User: The target is the toxin Doc from Actinomycetes: MIYLTTEDVIRINGLQLGGSPAVRDVGLVASAVARPATVAFGVEAYPAVDHKAAALLHSIVCNHPFVDGNKRTGWVACEAFLLANGYRTSLSDDDAFDLVIRTATTCSDIEVGDIAAALHVR
The starting binder is a nanobody: EVQLVESGGGLVQPGGSLTLSCAASGSTSGIEVMAWYRQAPGKKRELVAGISRGGTTKYMDSVKGRFTISRDNAKNSVYLQMNSLRAEDTAVYYCAALSWDGFHKTYWGQGTLVTVSS

The two are predicted to dock like this:
């Protein structure tokens, strides 16, 4: 499994903003990139690739590690993670937008498993 | 913030069975993994079993085949079915949860006593 680094996500944010990244809290960026690989009590929290991608998306979109571009950065990071591991989402651009907006507006209620199912990873 | 409340402890004879329950409340949507630990008098707290939200489990070797961890995500609860109990299973059993709210935090219950004795 190939995981994104803190620097990868910061670079993605810079690209979404047309140049310079707008980091609000680098600790939250680091936390977001670490979440997909979480092991606790001897158990992987997110064993499946779609759940790993969903955890990354949720963390960036909901915890706002950036001053600007959290939704765009979250989506592109999620896609980049899938592609690096030989996967892709089958969502249309419209469905991807709707998923990101639903995630952003229901952060405390939406589950990573629901996002994972909606990604339609293949 | 997450609160964990264990129940179901008690006195049971060797070879007997007991079901422990742990109910989580508060900010439960962030809970990623739940577990049971136990601590016998004079011993370190040790992992008994863990379970992810998706149902992936792990057991310590001495309880495999005797104990079953399960969870009900709708009720935010985790259970430990303990069968074929032995004197060495006597301990205070603790529920634990790993939760995410931008950073990971571990929460612990107060514990429930299980005594296996004639």
């Amino acid at each position: 499994m190939i995981y994104l680094t803190t620097e990868d996500v910061i670079r993605i944010n810079g690209l979404q903003l047309g140049g310079s990244p707008a980091v609000r809290d680098v600790g939250l960026v680091a936390s977001a990139v670490a979440r997909p690989a979480t092991v606790a009590f001897g158990v992987e929290a997110y064993p499946a690739v779609d759940h790993k991608a969903a955890a990354l998306l949720h963390s960036i979109v909901c915890n706002h590690p950036f001053v600007d571009g959290n939704k765009r950065t979250g989506w592109v990071a999620c896609e980049a993670f899938l592609l690096a591991n030989g996967y892709r989402t089958s969502l249309s651009d419209d469905d991807a937008f709707d998923l990101v907006i639903r995630t952003a507006t229901t952060c405390s209620d939406i589950e990573v498993g629901d996002i994972a199912a909606a990604l339609h990873v293949r | 913030e997450v609160q964990l409340v264990e129940s179901g402890g008690g006195l049971v004879q060797p070879g007997g069975s007991l079901t422990l329950s742990c109910a989580a409340s508060g900010s439960t949507s962030g809970i990623e993994v739940m577990a049971w630990y136990r601590q016998a008098p004079g011993k370190k707290r040790e992992l008994v079993a863990g379970i992810s939200r998706g149902g992936t489990t792990k057991y310590m070797d001495s309880v495999k085949g005797r104990f079953t961890i399960s969870r009900d995500n709708a009720k935010n609860s985790v259970y430990l079915q303990m069968n074929s109990l032995r004197a060495e299973d006597t301990a205070v059993y603790y529920c634990a949860a790993l939760s995410w709210d931008g950073f990971h935090k571990t929460y612990w219950g107060q514990g429930t006593l299980v005594t296996v004795s004639s």
Where do they meet?

Reply: Every structure and binding outcome here comes from prediction, and none is measured. Numbering runs sequentially along each chain, without an antibody scheme.

The site includes a target loop from Thr38 to Pro47, whose Phe41 is surrounded by binder Val33, Ala35, Tyr37, Leu47, Ala96, Leu98 and Thr106. The binder's CDR3 loop also lies against a target helix carrying Leu28, Ser31 and Arg35, and that arginine pairs with binder Glu32 in CDR1.

User: What happens with glutamate in place of the binder's Trp100?

Reply: Computed binding goes down sharply. This CDR3 tryptophan rests against target Ser31 and Arg35, and with glutamate the binder has no reliable placement. A negative charge might seem suited to arginine, but it apparently cannot replace a broad aromatic face.

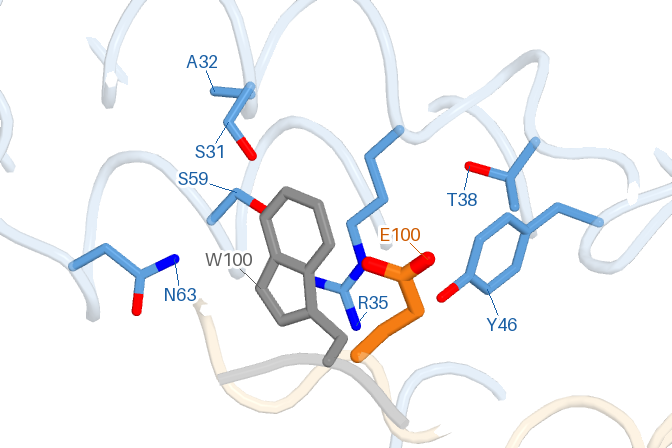
Glutamate in place of Trp100 near target Ser31 and Arg35, with the old side chain gray, the new one orange and target residues blue. The close-ups each come from a single predicted structure, whose polar contacts are dashed; the text follows the consensus of the predictions, so the two can differ.

User: What about isoleucine in place of Ser52, in CDR2?

Reply: That design scores far below the start. The serine only grazes target Val43, Glu44 and Ala45, yet the mutation leaves no dependable model of the complex. A branched, nonpolar group may fit poorly beside this loop's backbone.

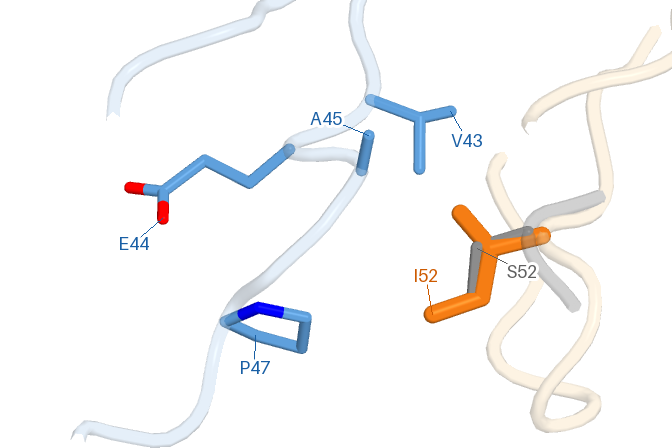
Isoleucine in place of Ser52, beside target Val43, Glu44 and Ala45.

User: And phenylalanine in place of Ser29, in CDR1?

Reply: Computed binding is essentially unchanged. Serine hydrogen-bonds to the backbone of target Ser108, whereas the ring lies along target Ser108 through Glu111. The trade appears even, so the starting design remains the baseline, the best so far.

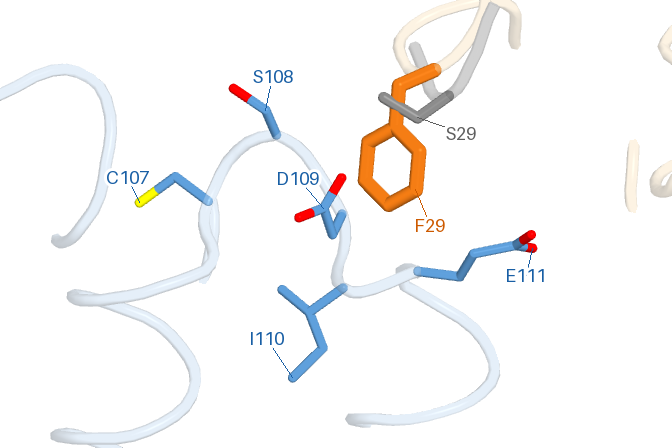
Phenylalanine in place of Ser29, with target Cys107 through Glu111.

User: How does the binder fare with isoleucine in place of Glu32 and aspartate in place of Trp100?

Reply: The calculation strongly disfavors the pair. Binder Glu32 normally forms a salt bridge with target Arg35 and a hydrogen bond with target Tyr46, while Trp100 leans on the same arginine. With both replaced, no convincing arrangement emerges, and their shares of the loss cannot be separated.

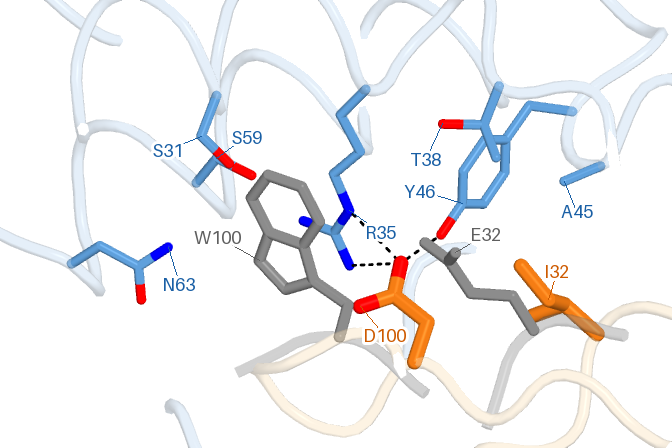
Isoleucine in place of Glu32 and aspartate in place of Trp100, around target Arg35 and Tyr46.

User: Suppose phenylalanine in place of Ser29 comes with glutamine in place of Gly102, in CDR3.

Reply: Computed binding goes up, and both mutations enter the baseline. Binder Gln102 keeps glycine's backbone hydrogen bond to target Ser31 and adds a side chain that reaches target Leu28 and Asn63. Binder Phe29 touches target Ser108. Since phenylalanine alone makes little difference, glutamine's added packing is the likelier cause.

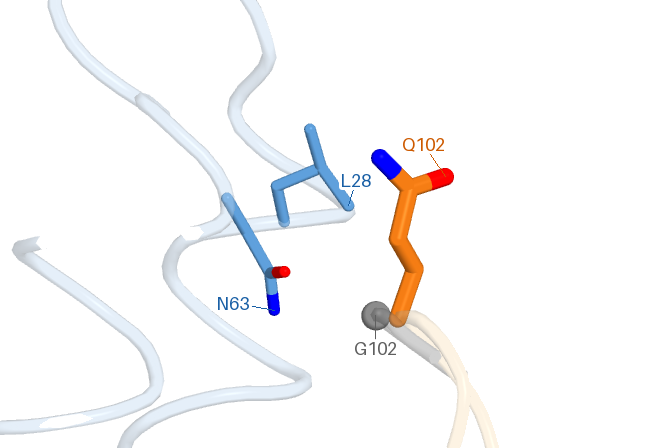
Glutamine in place of Gly102, with target Leu28 and Asn63.

User: What about aspartate in place of Glu32 with isoleucine in place of Val33, both in CDR1?

Reply: This design is expected to be a much weaker binder. Aspartate keeps the bonds to target Arg35 and Tyr46, though it loses Ala45, and isoleucine meets the same loop residues as valine. Farther away, binder Gln102 loses target Ser31 and Asn63, and binder Phe103 loses target Leu28. Small changes in length and bulk may shift the binder enough to loosen CDR3, but neither mutation is isolated.

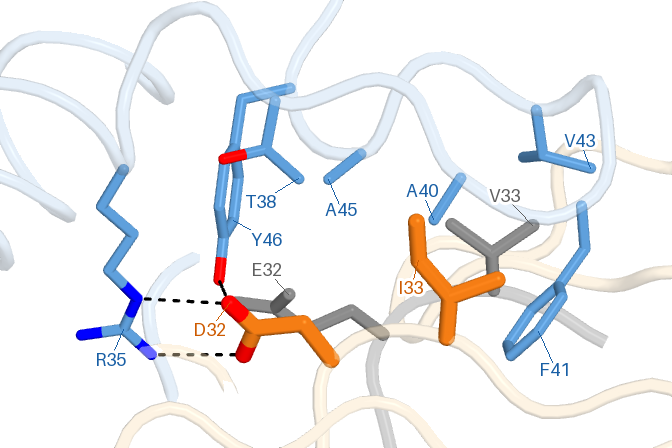
Aspartate in place of Glu32 and isoleucine in place of Val33, near target Arg35, Phe41 and Tyr46.

User: What does asparagine in place of the binder's Ser52 do?

Reply: It is predicted to stabilize the complex greatly, and it joins the baseline. Serine's contact with target Ala45 gives way to packing against target Val43 and a hydrogen bond to the backbone of Glu44, although binder Val33 loses touch with Val43. An amide can satisfy a backbone polar group, which plausibly explains why it suits this spot and isoleucine does not.

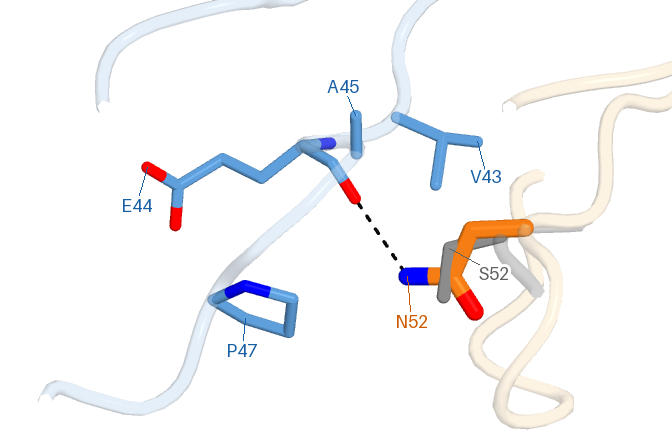
Asparagine in place of Ser52, beside target Val43, Glu44 and Ala45.

User: And tyrosine in place of the binder's Glu32?

Reply: Computed binding drops steeply. The ring touches target Tyr46 and Val112, but glutamate's salt bridge and hydrogen bond are gone. Contacts shift elsewhere, including a new hydrogen bond from binder His104 to target Tyr46, apparently without making up for the lost charge pair.

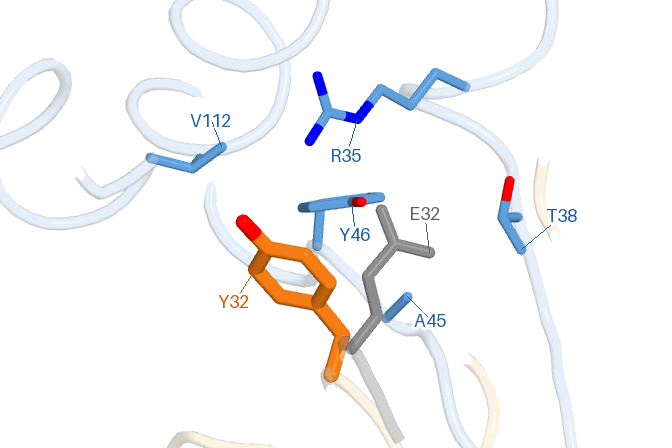
Tyrosine in place of Glu32, among target Arg35, Tyr46 and Val112.

User: What if the binder has serine in place of Phe29 and alanine in place of Leu98?

Reply: It scores below the baseline. Serine regains its hydrogen bond to the backbone of target Ser108. In CDR3, leucine covers target Ala40 and Phe41, while alanine reaches only Phe41. Given the earlier indifference at position 29, reduced hydrophobic coverage is the more probable cost.

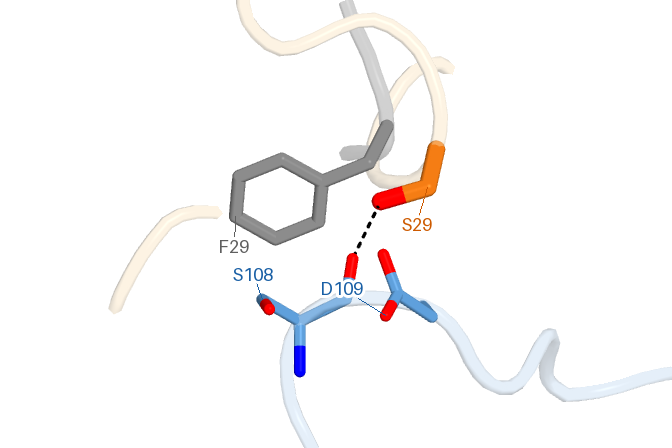
Serine in place of Phe29, next to target Ser108 and Asp109.

User: How about leucine in place of Ala96, at the base of CDR3?

Reply: This mutation is predicted to destabilize the complex. Both side chains touch target Phe41, so the contacts alone do not explain it. Leucine may crowd the pocket around that ring.

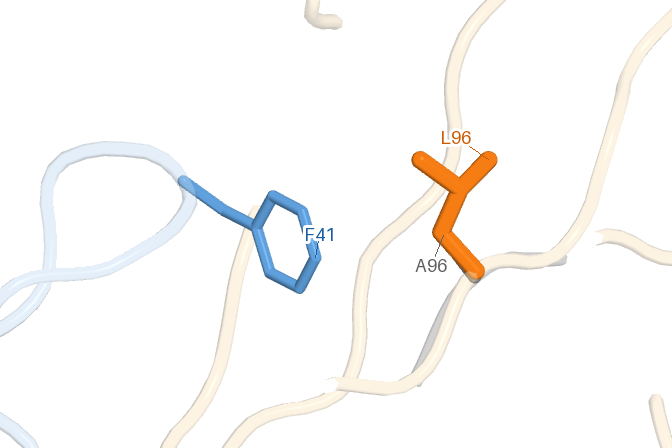
Leucine in place of Ala96, with target Phe41.

User: And phenylalanine in place of Ile51, in CDR2?

Reply: The design is heavily disfavored by the calculation. Isoleucine only brushes target Val43, yet with phenylalanine the binder's position becomes uncertain. This residue usually points into a nanobody's core, so a large ring might distort CDR2 from within.

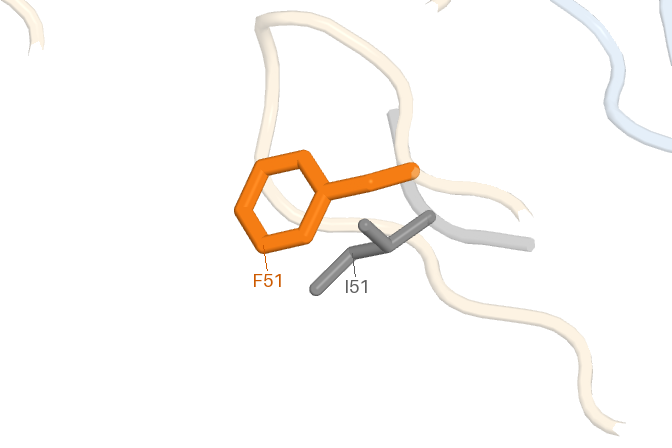
Phenylalanine in place of Ile51, with no target residue near enough to draw.

User: What comes of tyrosine in place of the binder's Trp100?

Reply: The design is expected to be a stronger binder and becomes the baseline. In the preceding baseline, tryptophan rests only on target Arg35. Tyrosine keeps that contact, adds packing against target Ser59, and hydrogen-bonds to target Ser31, Ser59 and Asn63. It seems to offer both a flat face for the arginine and a hydroxyl for the polar groups nearby.

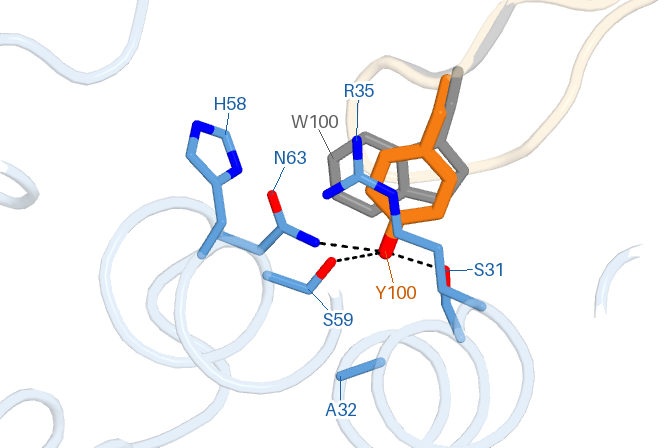
Tyrosine in place of Trp100, among target Ser31, Arg35, Ser59 and Asn63.

User: What about valine in place of the binder's Ala96?

Reply: It scores level with the baseline, so alanine stays. Either residue contacts target Phe41. Taken with leucine, this suggests room for a little extra bulk but no reward for it.

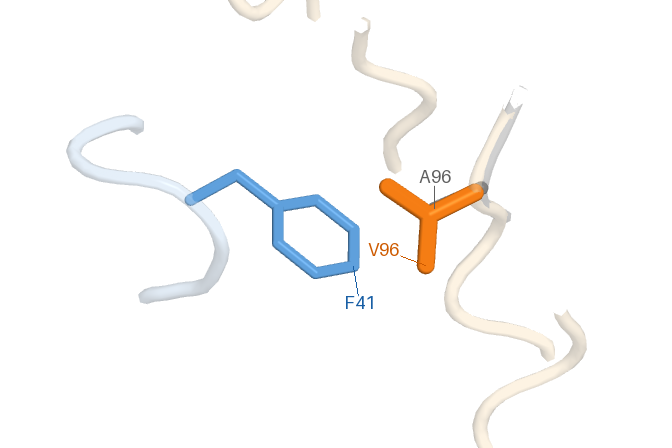
Valine in place of Ala96, with target Phe41.

User: Suppose the binder takes isoleucine in place of Lys58 and tryptophan in place of Gln102.

Reply: Computed binding goes far down. Lys58, in CDR2, normally lies against target Gly42, and Gln102 meets target Leu28, Ser31 and Asn63. The double mutation yields no trustworthy placement, so either change, or both, could be responsible.

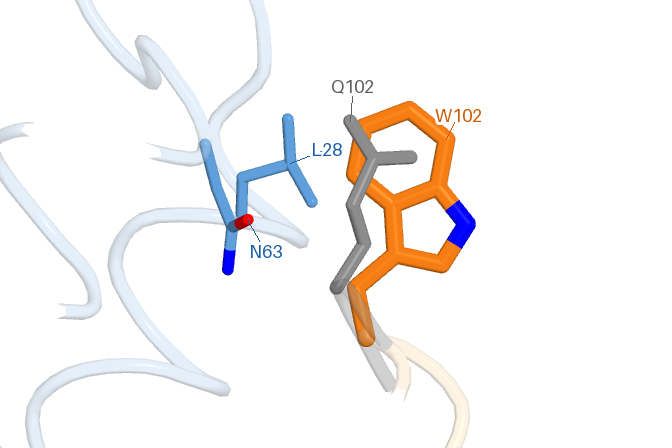
Tryptophan in place of Gln102, near target Leu28 and Asn63.

User: And phenylalanine in place of Tyr100 with leucine in place of Phe103, both in CDR3?

Reply: Together they are predicted to destabilize the complex severely. Binder Phe100 touches target Arg35, Thr38 and Tyr46 and has a backbone hydrogen bond with Asn63, but the bonds to target Ser31 and Ser59 vanish. Binder Leu103 retains target Gly27 and Leu28 while losing Ser31, and contacts rearrange elsewhere in CDR1 and CDR3. The missing hydroxyl and the smaller packing surface may both contribute.

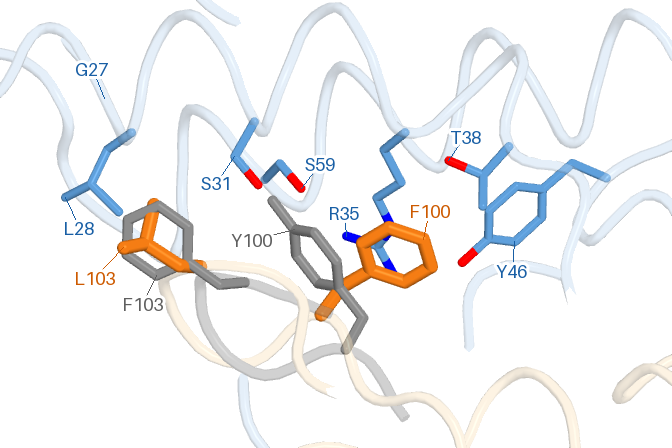
Phenylalanine in place of Tyr100 and leucine in place of Phe103, with target Leu28, Ser31, Arg35 and Ser59.

User: What does phenylalanine in place of Thr57 do in CDR2?

Reply: Computed binding holds steady, and threonine stays. Both residues merely skim target Val43, so the ring seems to find nothing useful to cover.

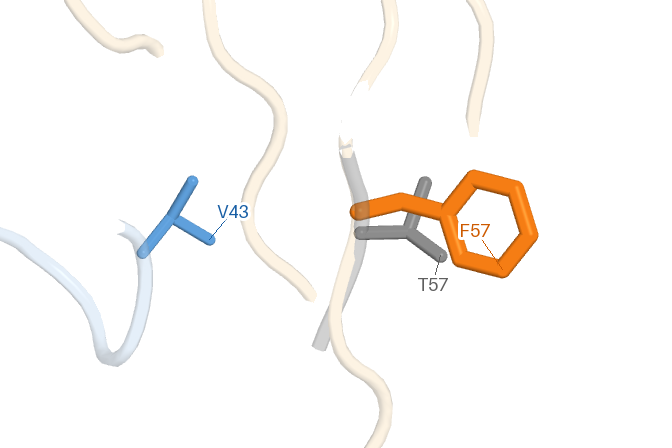
Phenylalanine in place of Thr57, near target Val43.

User: How does tryptophan in place of the binder's Glu32 fare?

Reply: It scores far below the baseline. Like tyrosine, it touches target Tyr46 and Val112 but gives up the salt bridge to Arg35 and the hydrogen bond to Tyr46. Binder Asn52 and Thr56 also lose target Val43, which binder Val33 picks up, and binder Tyr100 loses its bond to target Ser31. Aromatic bulk again looks like a poor substitute for a well-placed carboxylate.

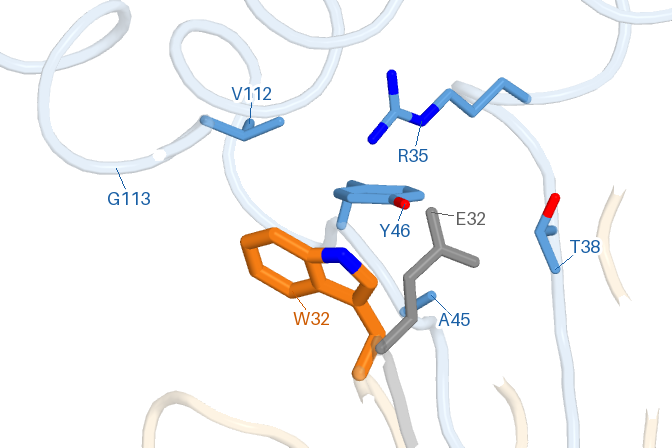
Tryptophan in place of Glu32, among target Arg35, Tyr46 and Val112.

User: What about tryptophan in place of Tyr100 with histidine in place of Gln102, in CDR3?

Reply: A much weaker binder is expected. Histidine keeps glutamine's contacts, while tryptophan rests on target Arg35 and Ser59 without tyrosine's hydrogen bonds. That fits the earlier preference for tyrosine, though histidine may add a cost the contacts do not reveal.

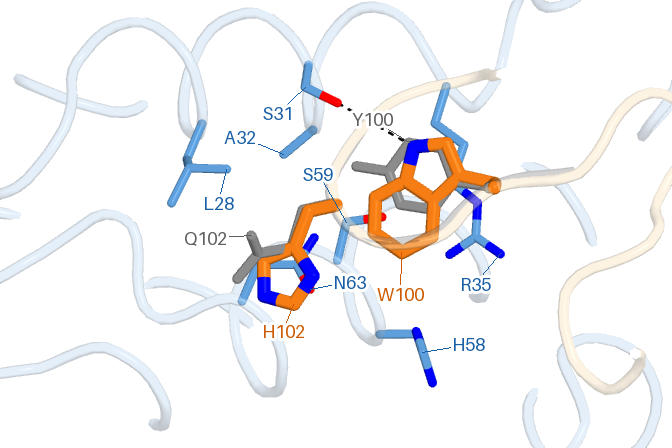
Tryptophan in place of Tyr100 and histidine in place of Gln102, with target Leu28, Arg35, Ser59 and Asn63.

User: And serine in place of the binder's Phe29, by itself?

Reply: The calculation has no real preference, so phenylalanine stays. Serine trades packing against target Ser108 for a hydrogen bond to its backbone and a contact with target Asp109. This supports attributing the earlier paired outcomes mainly to binder positions 102 and 98.

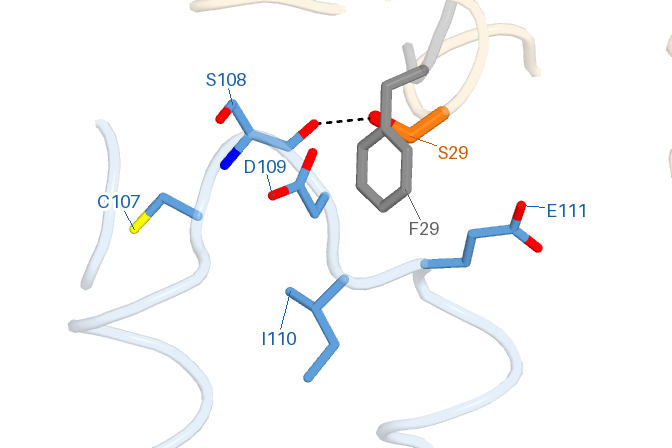
Serine in place of Phe29, with target Cys107 through Glu111.

User: Which design is best overall?

Reply: It carries phenylalanine in place of Ser29, asparagine in place of Ser52, tyrosine in place of Trp100 and glutamine in place of Gly102. Its computed binding is far above the start, and its interface is confidently predicted.

Its sequence is: EVQLVESGGGLVQPGGSLTLSCAASGSTFGIEVMAWYRQAPGKKRELVAGINRGGTTKYMDSVKGRFTISRDNAKNSVYLQMNSLRAEDTAVYYCAALSYDQFHKTYWGQGTLVTVSS

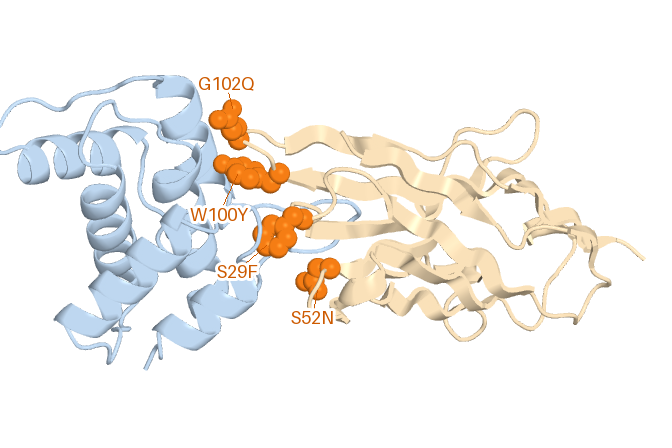
The whole final complex, with the target pale blue, the binder pale orange and side chains that differ from the start as orange spheres.

User: What does this target want from a binder?

Reply: The predictions favor a largely hydrophobic pocket around target Phe41, with leucine at binder position 98 and alanine or valine at 96. Beside the same target loop, they favor asparagine at binder position 52 to hydrogen-bond with the backbone.

Around target Arg35, they favor binder Glu32 for the salt bridge and binder Tyr100 for aromatic packing combined with hydrogen bonds. Binder Gln102 and Phe103 extend coverage over target Leu28 and Ser31, while binder positions 29 and 57 accept either a small polar residue or phenylalanine.

In the binder, the predictions argue against aromatic rings at 32, acids at 100, phenylalanine at 51, isoleucine at 52 and leucine at 96. Even conservative changes at 32 and 33 are disfavored when made together, so keeping a salt bridge does not guarantee that the rest of the interface holds.